User: The target is HypA, a hydrogenase maturation factor from Wolinella succinogenes.

Its sequence: MHEYSIVTALLELCENHAKSNKAKKVTKVVVALGERSGVEPQLLESAFEVFKLDSVCAESELVIETKPMKFRCRSCGAEFLPKGIDFGSCEVCKAPNPELVGGKEMHLQSLEMEAEDEG

The starting minibinder: QQQQFQNAEIDIRRRGGGIQIIIRFRIDLQEIYERNRRDDEELMRLFIRKARETGLYHLLFNV

Where do they meet?

Reply: The modelled site covers HypA's N-terminal region, its helix around S46 to D54, and its strand from M106 to A115. The binder pairs its second strand with that strand and sets two helices against the helical surface. All structures here are computed, as is every verdict on binding; nothing is measured. Each mutant is built on the working design, the best so far, and compared with it.

User: True or false: the binder's F47Q mutant binds HypA less tightly than the starting design.

Reply: True, it is predicted to bind far less tightly. F47, on the binder's second helix, nestles among target Y4, S46, A47, V50 and F51. With glutamine, no reliable binding arrangement emerges, plausibly because a polar amide suits this largely nonpolar pocket poorly.

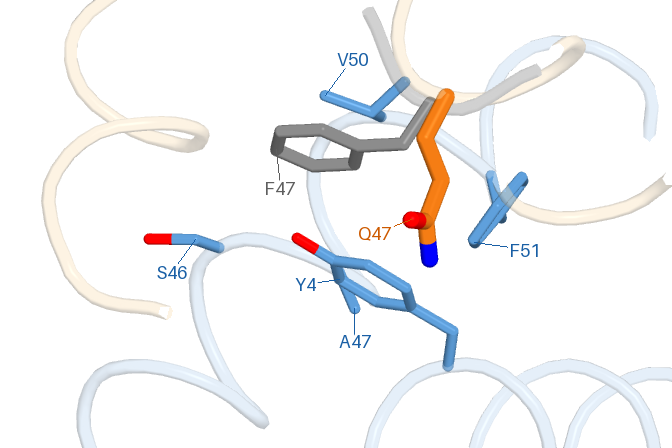
F47Q overlaid on the earlier pose, with the old side chain gray, the new one orange, and target Y4, S46, A47, V50 and F51 blue. The close-ups each come from a single predicted structure, whose polar contacts are dashed; only those that persist from model to model count as bonds in the text.

User: Do I23V, R24Y and I32F together give better affinity?

Reply: No, predicted affinity is about equal, so none is kept. On the binder's strand, V23 retains the backbone hydrogen bond to target L111, and Y24 rests on target S110, which arginine only grazed. In the first helix, F32 reaches target A9 and E12 as well as L13, while binder N62 loses its hydrogen bond to target S46.

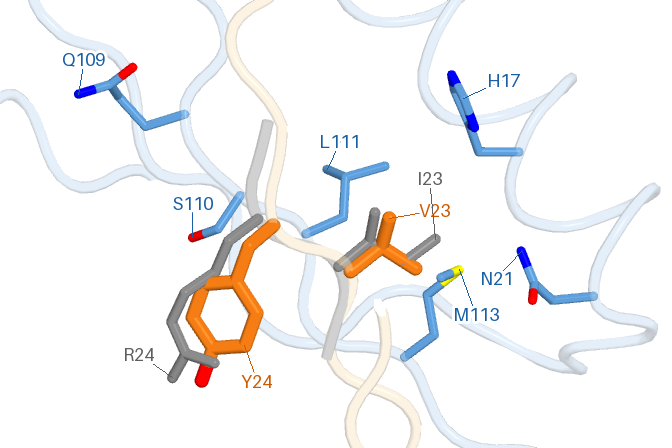
I23V and R24Y beside target Q109, S110, L111 and M113.

User: Does combining I19V, N36L and L43A reduce affinity?

Reply: No, computed affinity seems steady, and the starting design stays. The smaller residues keep their partners: target A115 and D117 for V19 on the strand, target Y4 and S5 for A43 on the second helix. Binder position 36 hardly meets target E12 either way.

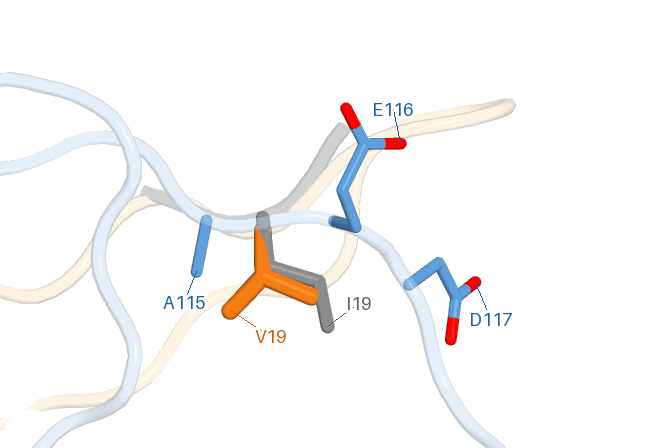
I19V with target A115, E116 and D117.

User: Tell me whether M44R leaves binding better or worse.

Reply: Better, by prediction, so M44R enters the working design. Both methionine and arginine lean from the second helix onto target Y4, and binder N62 loses its hydrogen bond to target S46. Arginine can interact favorably with aromatic rings, but the contacts alone don't explain the gain.

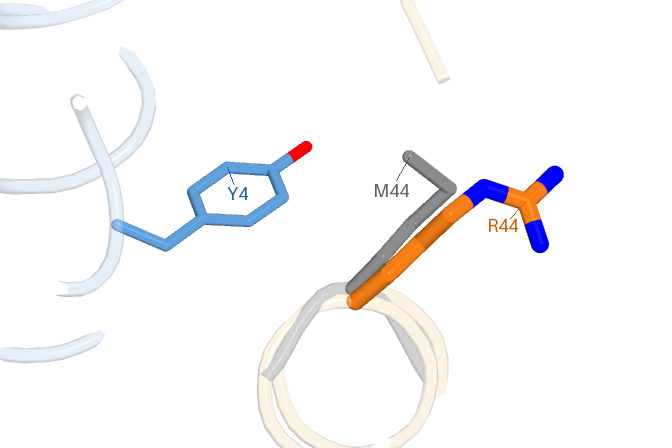
M44R next to target Y4.

User: True or false: the F47A mutant binds less tightly than the working design.

Reply: True, far less tightly in the prediction, with no dependable placement on HypA. Alanine is nonpolar, but its methyl group presumably cannot span the space between target Y4, V50 and F51 as the ring does.

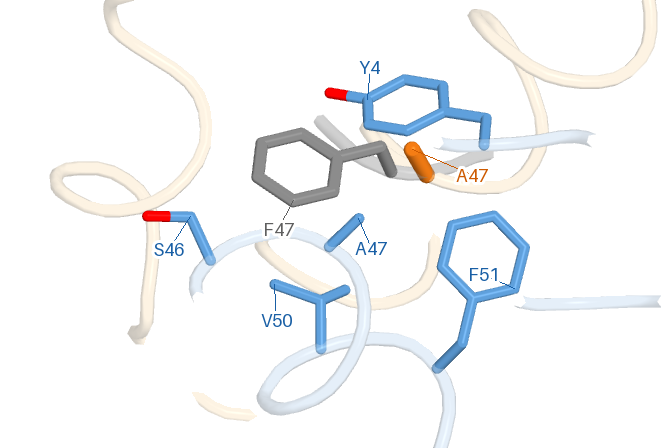
F47A amid target Y4, S46, A47, V50 and F51.

User: Does I27V improve affinity?

Reply: No, expected affinity is about equal, so I27 stays. This residue, in the loop after the binder's second strand, keeps its backbone hydrogen bond to target L108 while its packing shifts from L108 to target L13. Either branched side chain appears adequate.

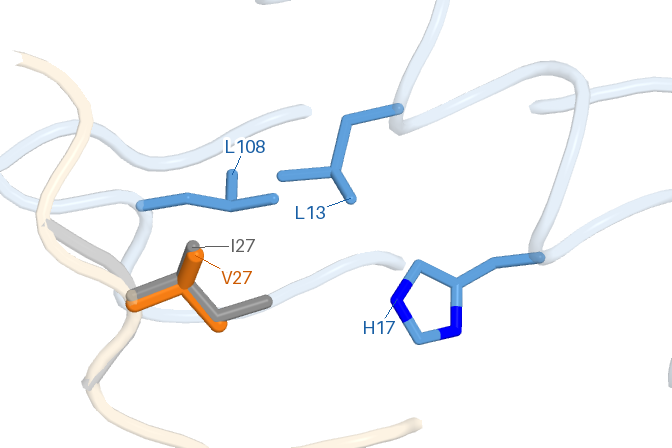
I27V near target L13, H17 and L108.

User: Does L43F reduce affinity for HypA?

Reply: Yes, modelled affinity seems to decrease. Leucine lies against target Y4 and S5, and phenylalanine touches both plus T8. The added contact doesn't account for the decline; perhaps the bulky ring fits awkwardly against this helix.

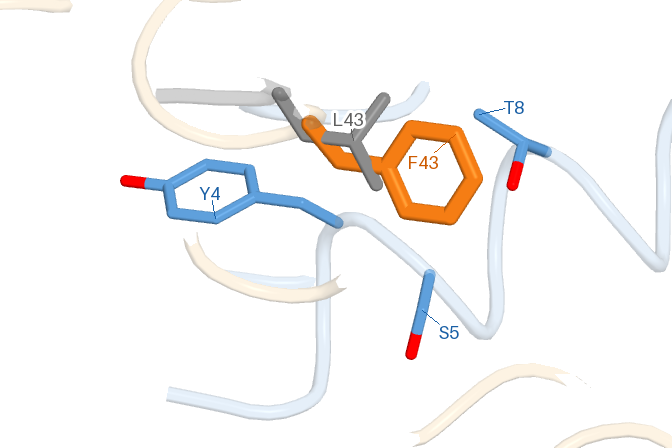
L43F facing target Y4, S5 and T8.

User: Tell me whether I23V, R24D and K50L together bind better or worse.

Reply: Far worse, as predicted. Binder L50 still touches target V50 and F51 but lacks lysine's salt bridge to target D54. V23 preserves isoleucine's contacts, and D24, like arginine, only skims the target strand. The lost bridge or the charge reversal at 24 could be responsible, but neither is isolated.

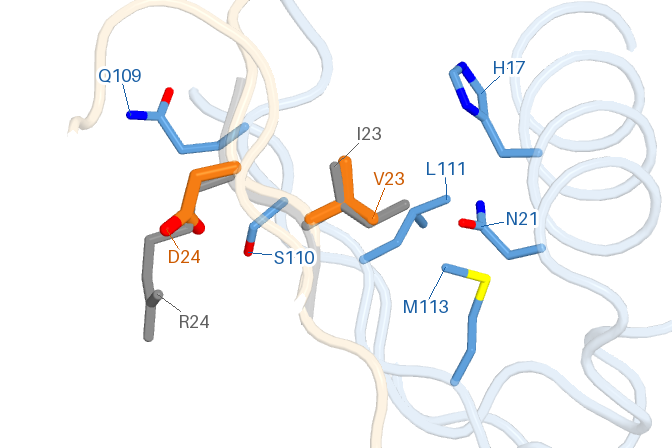
I23V and R24D alongside target Q109, S110, L111 and M113.

User: True or false: D40E makes binding less tight.

Reply: False; it is predicted to bind more tightly, and D40E is carried forward. Aspartate, on the second helix, hydrogen-bonds to target S5. Glutamate keeps that bond, contacts target H2 and Y4, and bonds to the backbone of target E3, Y4 and S5. Its extra carbon probably lets the carboxylate cap the exposed amides at the start of HypA's helix, outweighing repulsion from nearby E3.

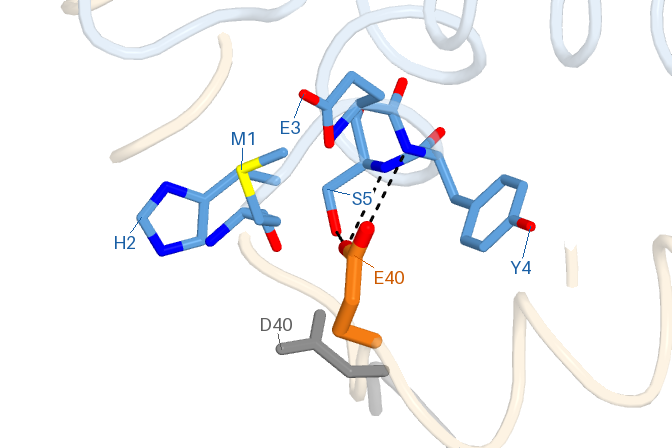
D40E with target M1, H2, E3, Y4 and S5.

User: Does I22R give better affinity than the working design has?

Reply: No, computed affinity is about equal, and I22 remains. Both side chains lie against target E112 from the binder's strand. Despite the opposite charges, arginine forms no salt bridge in the model.

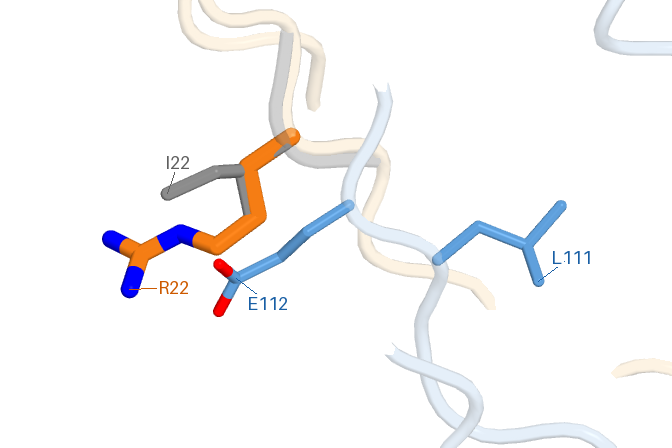
I22R beside target L111 and E112.

User: Do Q30E, Y33R and T54K together reduce affinity?

Reply: No, predicted affinity seems to increase, and all three join the working design. On the second helix, K54 keeps threonine's contact with target L53 and adds a salt bridge to target D54. On the first, R33 touches target H2, S5 and I6 as tyrosine did, without the hydrogen bond to H2, while E30 mostly withdraws from target M106. Binder N36 also gains a hydrogen bond to target E12. The new bridge may help, but credit belongs to the set.

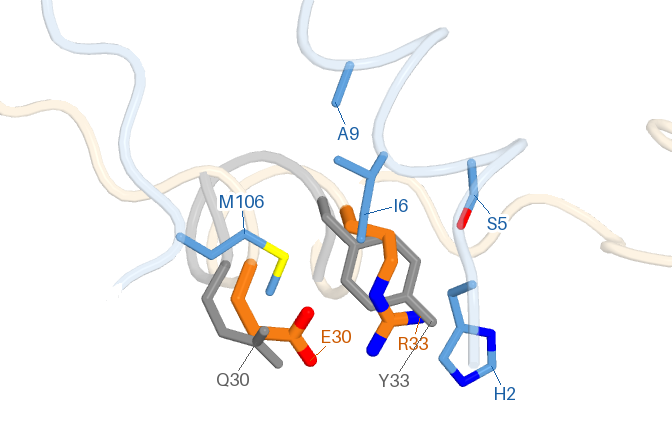
Y33R and Q30E near target H2, S5, I6 and M106.

User: Is binding better or worse with L29E?

Reply: Far worse, according to the prediction. L29, in the first helix, sits among target I6, L10, V31, M106, H107 and L108. Glutamate holds on only to M106, and binder I27 loses its backbone bond to target L108. This greasy pocket probably disfavors a charge.

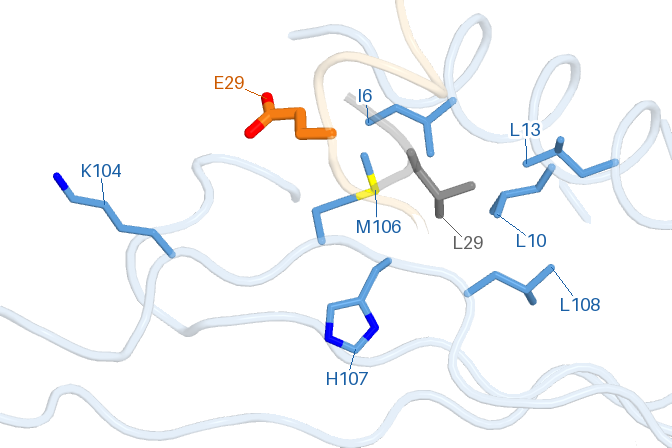
L29E with target I6, L10, M106, H107 and L108.

User: True or false: the I23F mutant binds less tightly.

Reply: False; modelled binding is roughly equal, so I23 stays. Phenylalanine keeps the backbone bond to target L111 and the contact with M113, and also engages target N21 and S110. Touching more of the target brings no evident benefit here.

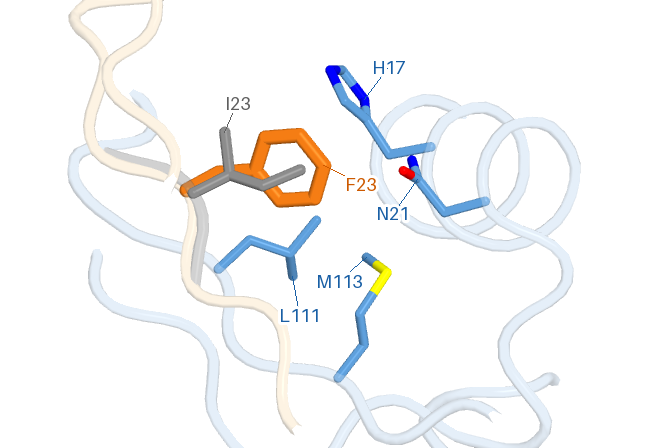
I23F among target H17, N21, L111 and M113.

User: Does L29Y give this binder better affinity?

Reply: No, predicted affinity is much poorer. Tyrosine meets target I6, V39 and M106 but gives up leucine's contacts with L10, V31, H107 and L108. The backbone bonds to target M106 and L108 also vanish, suggesting that the ring cannot fit and displaces this stretch of binder.

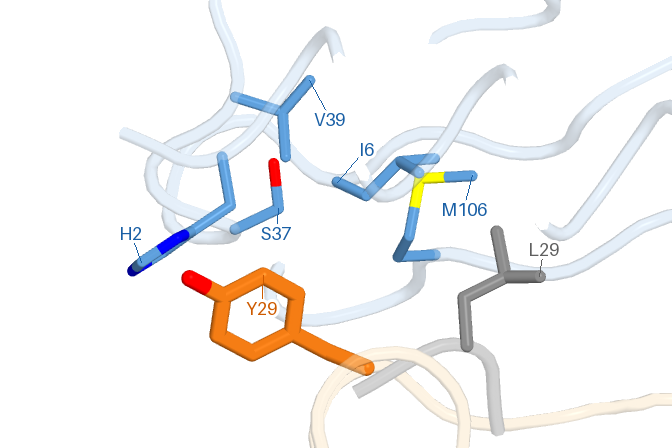
L29Y, with the old binder overlaid on the new pose, near target I6, V39 and M106.

User: Does F25M reduce affinity?

Reply: No, computed affinity seems to increase, and F25M is adopted. In the loop after the strand, methionine keeps the backbone bond to target Q109 and still touches L108, S110 and L111, though no longer H17. Binder I27 now meets target L13. A flexible chain may let the loop settle better, but the contacts offer no clear explanation.

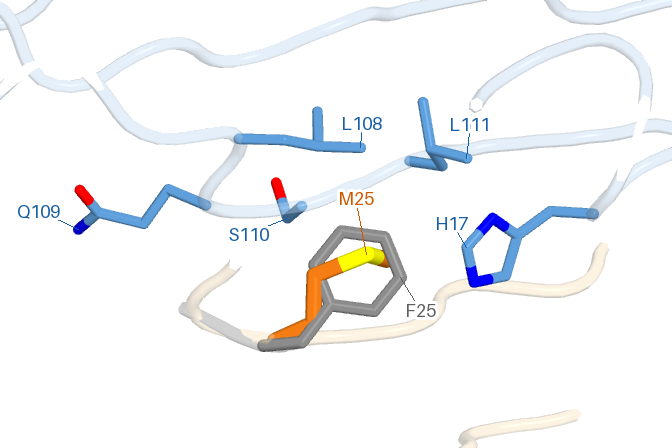
F25M beside target H17, L108, Q109, S110 and L111.

User: Tell me whether F47E leaves binding better or worse.

Reply: Far worse, the prediction says. Glutamate finds no lasting target contact where phenylalanine filled a pocket, and binder E40 loses its hold on target H2 and the E3 backbone. As with glutamine and alanine, losing the large nonpolar ring is the likely cause.

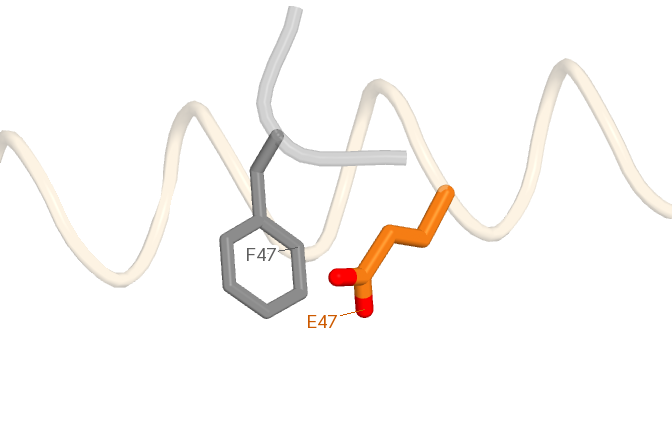
F47E, with the old binder overlaid on the new pose and no target residue near enough to draw.

User: True or false: combining I19V, D28S and L43A weakens binding.

Reply: True, predicted binding is far weaker. V19 loses contact with target D117, as does the salt bridge from binder R14, and A43 misses target T8, which leucine now reaches. Serine at 28, like aspartate, only brushes target M106 and H107. I19V and L43A were tolerated earlier alongside N36L, so D28S or the changed surroundings may matter.

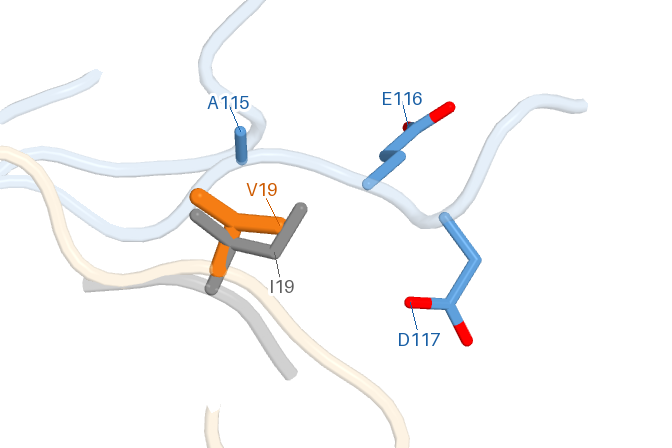
I19V near target A115, E116 and D117.

User: Does I23V alone give better affinity?

Reply: No, expected affinity is about equal, so it is not kept. Valine preserves the backbone bond to target L111 and the contact with M113, suggesting that isoleucine's extra carbon contributes little.

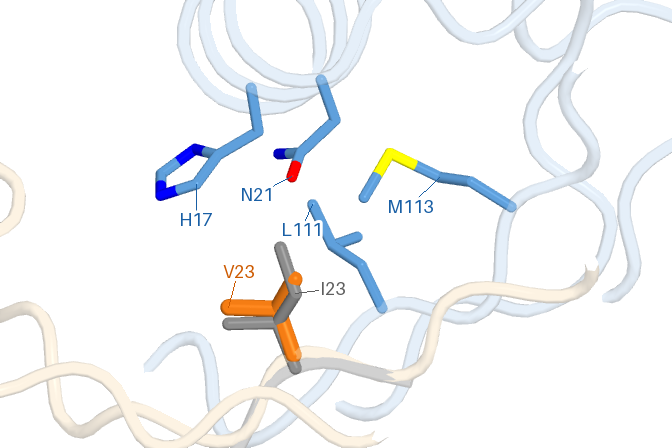
I23V with target H17, N21, L111 and M113.

User: Which design is best overall?

Reply: The one carrying F25M, Q30E, Y33R, D40E, M44R and T54K. It is predicted to bind far better than the start, with a confidently modelled interface.

Its sequence: QQQQFQNAEIDIRRRGGGIQIIIRMRIDLEEIRERNRRDEEELRRLFIRKAREKGLYHLLFNV

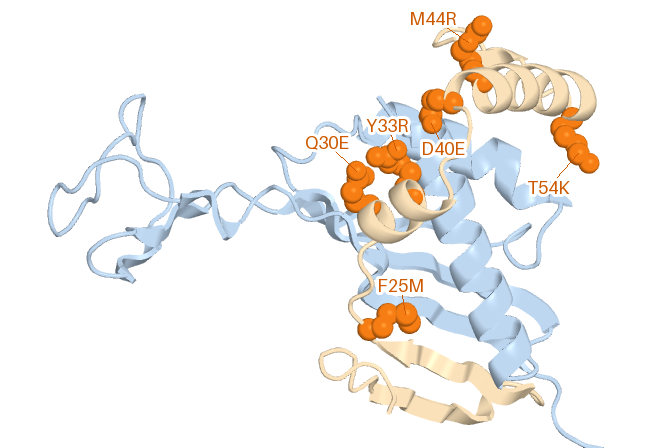
The final complex, with HypA pale blue, the binder pale orange, and side chains that differ from the start as orange spheres.

User: What does HypA want from a binder?

Reply: The predictions favor two well-fitted nonpolar anchors: binder F47 among target Y4, V50 and F51, and binder L29 among target I6, L10, V31 and M106. Avoid small, polar or charged replacements at 47, and a charge or bulky ring at 29. At binder position 43, leucine is preferred to phenylalanine.

Binder residues 19, 21, 23, 25, 27 and 29 make backbone hydrogen bonds along HypA's strand, and this pairing looks worth preserving. Position 23 accepts valine, isoleucine or phenylalanine, 27 accepts valine or isoleucine, and 25 favors methionine over phenylalanine.

Around the anchors, the predictions favor glutamate at 40 reaching the start of HypA's first helix, and arginine at 44 beside target Y4. Salt bridges from binder K50 and K54 to target D54, and from binder R14 to target D117, also appear worth keeping, although that evidence comes only from combined substitutions.